Side-chain swaps in a nanobody against a Clostridium helix-turn-helix protein

The target is a helix-turn-helix conjugative transposon-like domain-containing protein from Clostridium.

Target sequence: MISLYEFIKRAKFGDKESLEYLILKFKPIIGSISRRLNMEYAKTDMIIFFIELVKNMNIDNIKNLSDGALVKYIRKIST

Starting nanobody, numbered sequentially along the chain: QVQLQESGGGLVQPGGSLRLSCAASGSTSSIYLMGWYRQAPGKQREQVATITSVGTTDYADSVKGRFTISRDNAKNTVYLQMNSLKPEDTAVYYCNAVSLLGSGSAARSWGQGTQVTVSS

All structures and outcomes here are computed rather than measured, and each effect comes from comparing predicted interfaces.

What do S29D, V54N and S105Y do to the starting nanobody, whose Ser29 backbone hydrogen-bonds to target Lys16, whose Val54 rests against Glu17 and Glu20, and whose Ser105 grazes Glu52? They make it a much poorer predicted binder. No reliable pose emerges, so contacts cannot explain why, and the starting design remains the current lead.

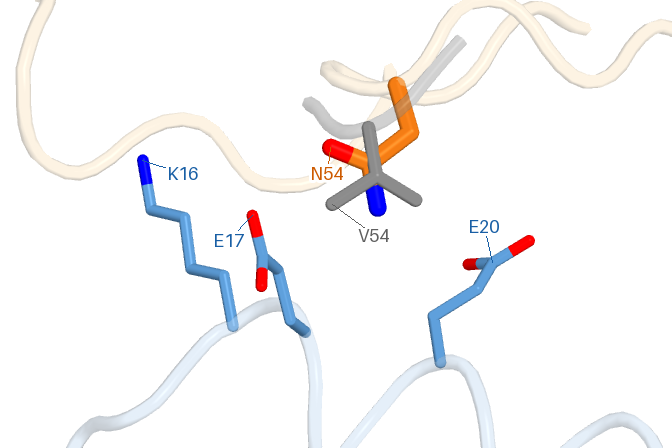
V54N near target Lys16, Glu17 and Glu20, with the old side chain gray, the new one orange and target residues blue. Each close-up shows one of several predicted models, with close polar atoms joined by dashes; the text goes by what most predictions agree on, which may be fewer bonds.

How do S53L in CDR2 and S105H in CDR3 fare, replacing serines that brush target Lys16 and Glu52, respectively? This variant is a poorer predicted binder. Its placement is uncertain, leaving the effect of either larger side chain unclear.

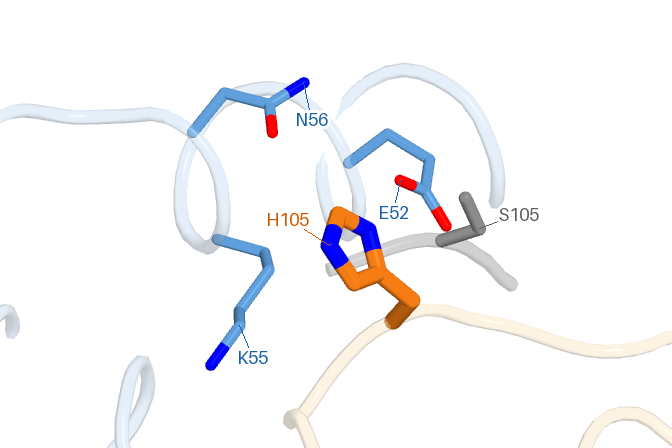
S105H beside target Glu52, Lys55 and Asn56.

What follows from I31N, T52D and V98A, where the binder's Ile31 backbone bonds to target Lys16, Thr52 meets Glu20 and Val98 meets Ile48? The result is a far poorer predicted binder, without a dependable pose. Aspartate may repel Glu20, and the other swaps remove hydrophobic bulk, but none is tested alone.

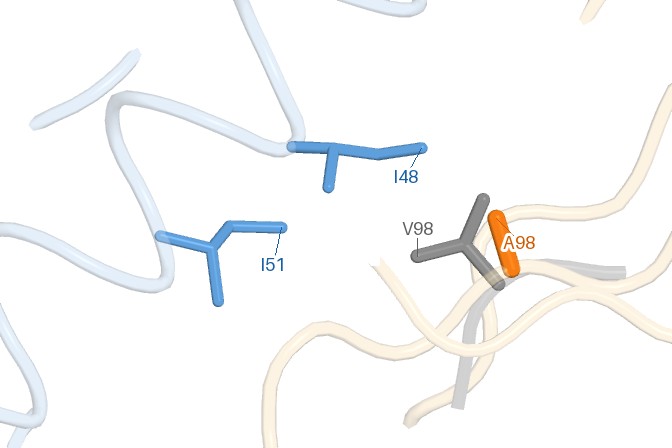
V98A, overlaid on the earlier design's pose, with target Ile48 and Ile51.

Binder Ser30 grazes target Lys16, Tyr32 contacts Leu19 and Ile23 and hydrogen-bonds to Glu20, and Arg108 contacts Thr44 and Ile48 and forms a salt bridge with Asp45. What do S30A, Y32F and R108P change? Predicted binding is about the same, and the current lead stays. Ala30 still grazes Lys16, Phe32 lies against Lys16, Leu19, Glu20 and Ile23, and Pro108 keeps only Ile48. The lost polar bonds seem dispensable, or compensated, in this combination.

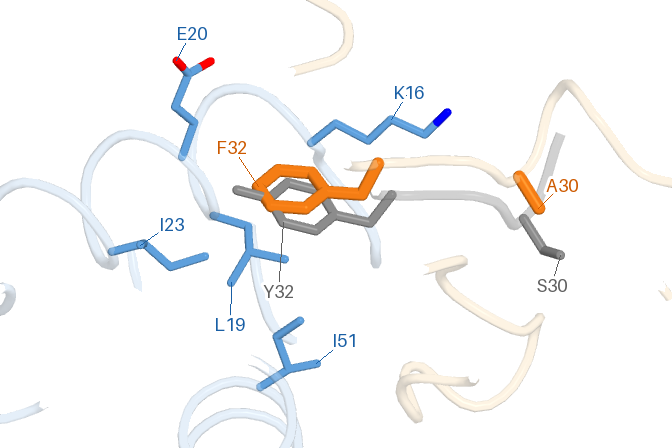
Y32F and S30A with target Lys16, Leu19, Glu20 and Ile23.

What happens when T52W, V54L and V98L enlarge the CDR2 residues by target Glu17 and Glu20 and the CDR3 residue on Ile48? The nanobody becomes a much poorer predicted binder. Crowding is plausible, though there is no trustworthy pose to confirm it.

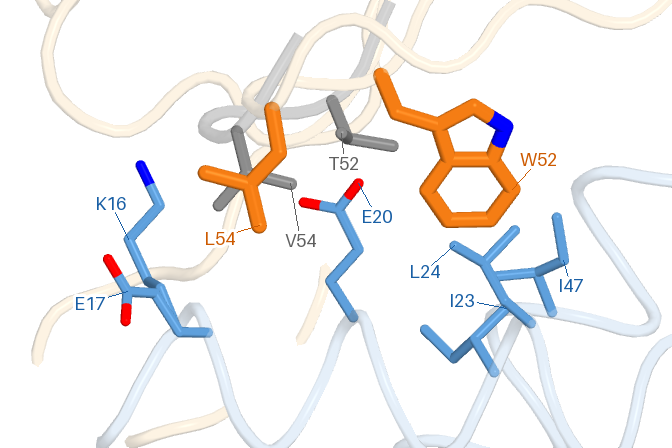
T52W and V54L near target Glu17, Glu20, Ile23 and Leu24.

Binder Val54 rests on target Glu17 and Glu20, Gly102 has no lasting contact, and Ala106 touches Ile48 and Ile51 while its backbone bonds to Glu52. How do V54G, G102A and A106P turn out? They give a better predicted binder, which becomes the current lead. Gly54 only brushes Glu20, Ala102 skims Lys12, Phe13, Gly14 and Lys55, and Pro106 sits against Ile51 and Glu52. Binder Tyr32 and Leu100 gain target Lys16 and Gly14, respectively, while binder Tyr37 loses Tyr41. Proline and alanine may steady CDR3 by restricting its backbone, though the gain belongs to the swaps jointly.

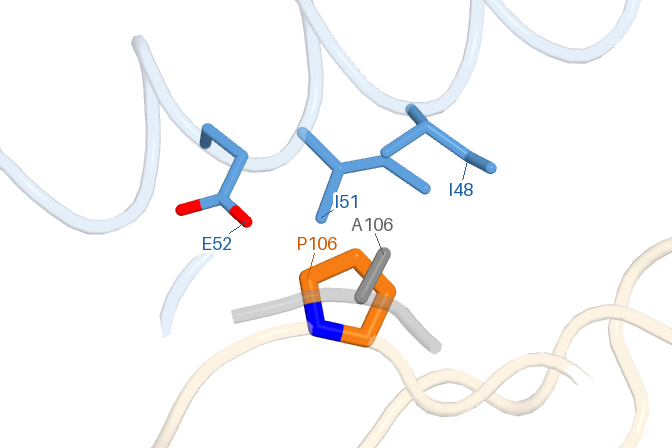
A106P against target Ile48, Ile51 and Glu52.

What comes of adding L33F, T56Y and A102V, when binder Leu33 grazes target Thr44 and Ile47, Thr56 hydrogen-bonds to Glu20 and Ala102 skims the patch around Phe13? A far poorer predicted binder results. Phe33 presses on Thr44 and Ile47, Tyr56 trades Glu20 for Leu24 and a bond to Lys27, and Val102 makes no stable contact. Binder Tyr32 also loses its Glu20 bond, so the new packing may not repay weaker anchoring at that glutamate.

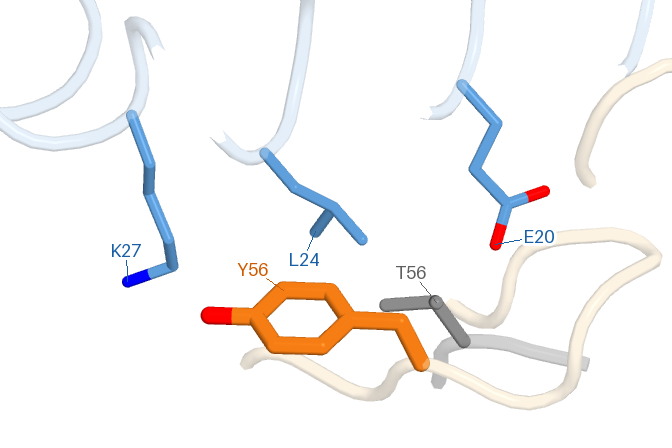
T56Y with target Glu20, Leu24 and Lys27.

And S29Y, T56G and S105N, at binder positions that hydrogen-bond to target Lys16, Glu20 and Glu52, respectively? This is a poorer predicted binder than the current lead. Tyr29 keeps the backbone bond and Asn105 bonds to Lys55 instead, but Gly56 hardly reaches Glu20. Losing the threonine hydroxyl is a likely cost.

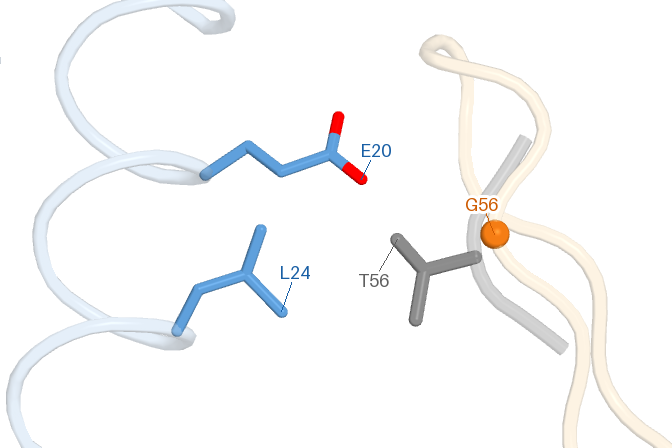
T56G near target Glu20 and Leu24.

Binder Tyr32 lies on target Lys16 and Leu19 and, like Thr56, bonds to Glu20, while Arg108 pairs with Asp45 and touches Ile48. What is the effect of Y32W, T56K and R108D? The variant is a much poorer predicted binder, with no settled placement. A bulkier ring or an acid facing Asp45 could contribute, but both ideas are conjecture.

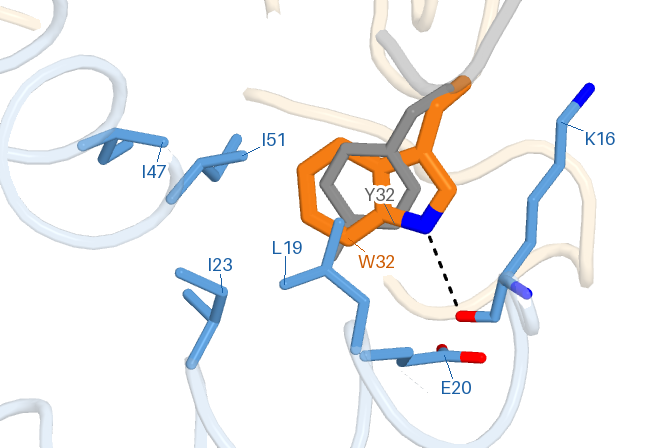
Y32W among target Lys16, Leu19, Glu20 and Ile23.

How about S29E, where the binder's backbone bonds to target Lys16, with R108L, replacing the arginine on Asp45 and Ile48? The pair makes a better predicted binder and is carried into the current lead. Glu29 keeps the backbone bond, and Leu108 covers Thr44 and Ile48. Binder Leu33 and Thr50 now reach target Lys43, and Tyr37 bonds to the Thr44 backbone. Leucine may suit this largely nonpolar patch, and glutamate may complement Lys16's charge, but their shares cannot be separated.

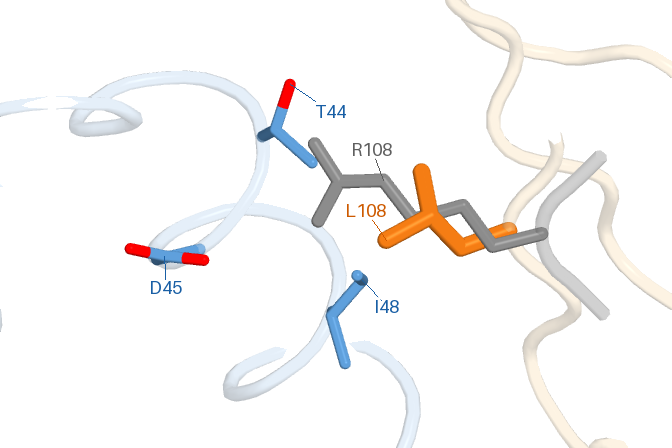
R108L beside target Thr44, Asp45 and Ile48.

What do Y32N and S53D do, now that binder Tyr32 spans target Lys16, Leu19, Ile23 and Ile47 and bonds to Glu20, while Ser53 brushes Lys16? They yield a far poorer predicted binder that cannot be placed reliably. Asparagine probably cannot fill the ring's space, and aspartate may be unwelcome near the target's glutamates.

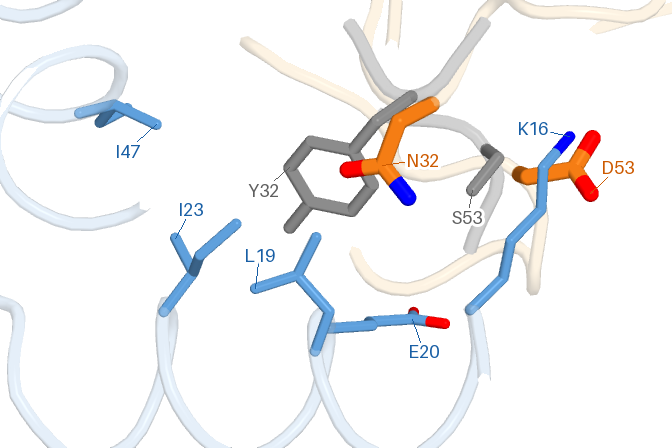
Y32N and S53D with target Lys16, Leu19, Glu20 and Ile23.

Binder Leu33 contacts target Lys43 and Ile47, and Val98 contacts Thr44 and Ile48. Where do L33I and V98L leave the design? It is a much poorer predicted binder. Ile33 keeps only Ile47, which Leu98 now also touches, while binder Tyr32 loses both Ile47 and its Glu20 bond. The reshaped side chains may nudge the tyrosine out of position.

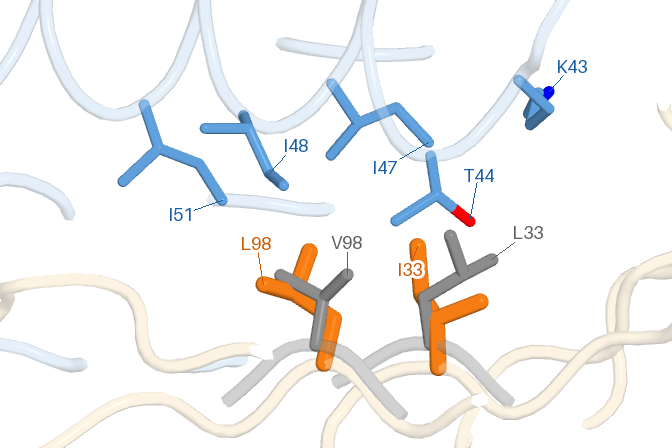
V98L and L33I against target Lys43, Thr44, Ile47 and Ile48.

What if Y32F, removing the hydroxyl bonded to target Glu20, comes with L108I at the Thr44 and Ile48 contact? Together they give a far poorer predicted binder. Phe32 loses that bond and Ile47, Ile108 loses Thr44, and contacts around target Lys43 rearrange, including a new salt bridge from binder Asp58. Since Y32F was tolerated in another combination, the hydroxyl alone may not explain the drop.

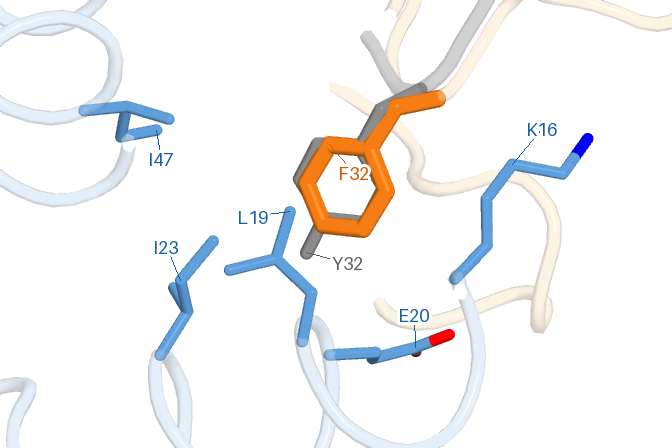
Y32F with target Lys16, Leu19, Glu20, Ile23 and Ile47.

How do E29Q, L33F and S105N compare, given that binder Glu29 bonds to target Lys16, Leu33 meets Lys43 and Ile47, and Ser105 now bonds to Lys55? The variant is a poorer predicted binder. Both bonds survive and Phe33 adds Thr44, but binder Leu108 loses Thr44 and Thr52 loses its packing against Glu20. The ring may displace neighbors, or the lost charge may matter.

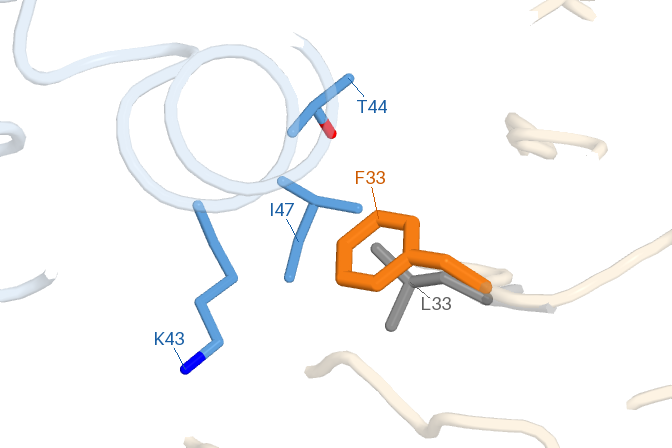
L33F beside target Lys43, Thr44 and Ile47.

What do A102Y and S105Y bring to CDR3, where Ala102 skims target Lys12, Phe13 and Gly14 and Ser105 bonds to Lys55? Out comes a poorer predicted binder. Tyr102 finds no steady partner, while Tyr105 leans on Lys55 and bonds to Asn56. These contacts do not clearly explain the decline.

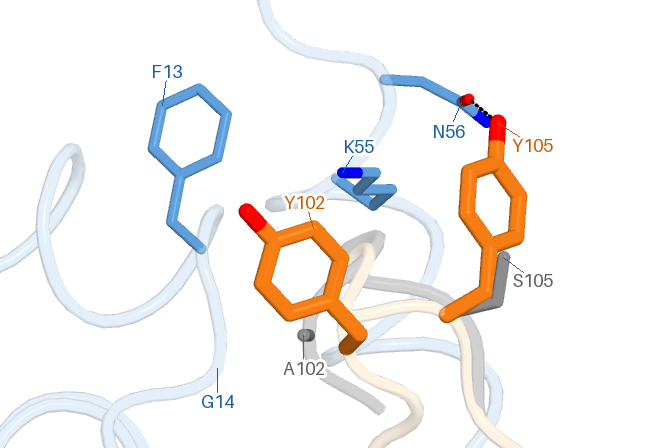
S105Y and A102Y near target Phe13, Gly14, Lys55 and Asn56.

What about Y32V, S99I and L108Y, changing the binder's ring on target Leu19, Glu20 and Ile23, a serine grazing Ile51, and the leucine on Thr44 and Ile48? This variant is a much poorer predicted binder and has no credible pose. Losing the ring's broad contact is one possible cause.

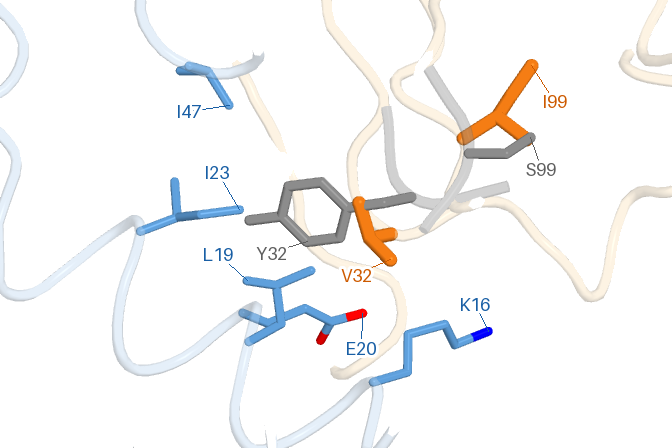
Y32V and S99I with target Lys16, Leu19, Glu20 and Ile23.

The best design overall carries S29E, V54G, G102A, A106P and R108L. It is a far better predicted binder than the start, with a confidently modelled interface.

Final sequence: QVQLQESGGGLVQPGGSLRLSCAASGSTESIYLMGWYRQAPGKQREQVATITSGGTTDYADSVKGRFTISRDNAKNTVYLQMNSLKPEDTAVYYCNAVSLLASGSPALSWGQGTQVTVSS

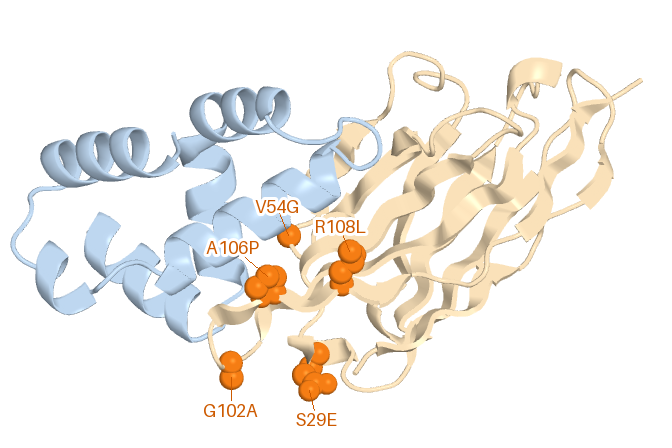
The final complex, with the target pale blue, the binder pale orange and side chains that differ from the start as orange spheres.

The predictions favor an aromatic ring at binder position 32, preferably tyrosine, lying across target Lys16, Leu19, Ile23 and Ile47. Hydroxyls on binder Tyr32, Thr52 and Thr56 suit target Glu20, while the backbone at positions 29 and 31 holds Lys16. Moderately sized nonpolar binder residues (Leu33, Val98, Leu100, Pro106 and Leu108) cover the target helix from Lys43 to Glu52. Binder Tyr37 and Asn96 add hydrogen bonds to Thr44, and Ser105 adds one to Lys55.

The favored combinations also keep positions 54 and 102 small and place glutamate at 29, with no need for a salt bridge to target Asp45. Although no swap is tested singly, the predictions argue against removing the ring at 32, replacing the threonines by Glu20, reshaping Leu33 or Val98, or enlarging Ala102 or Ser105.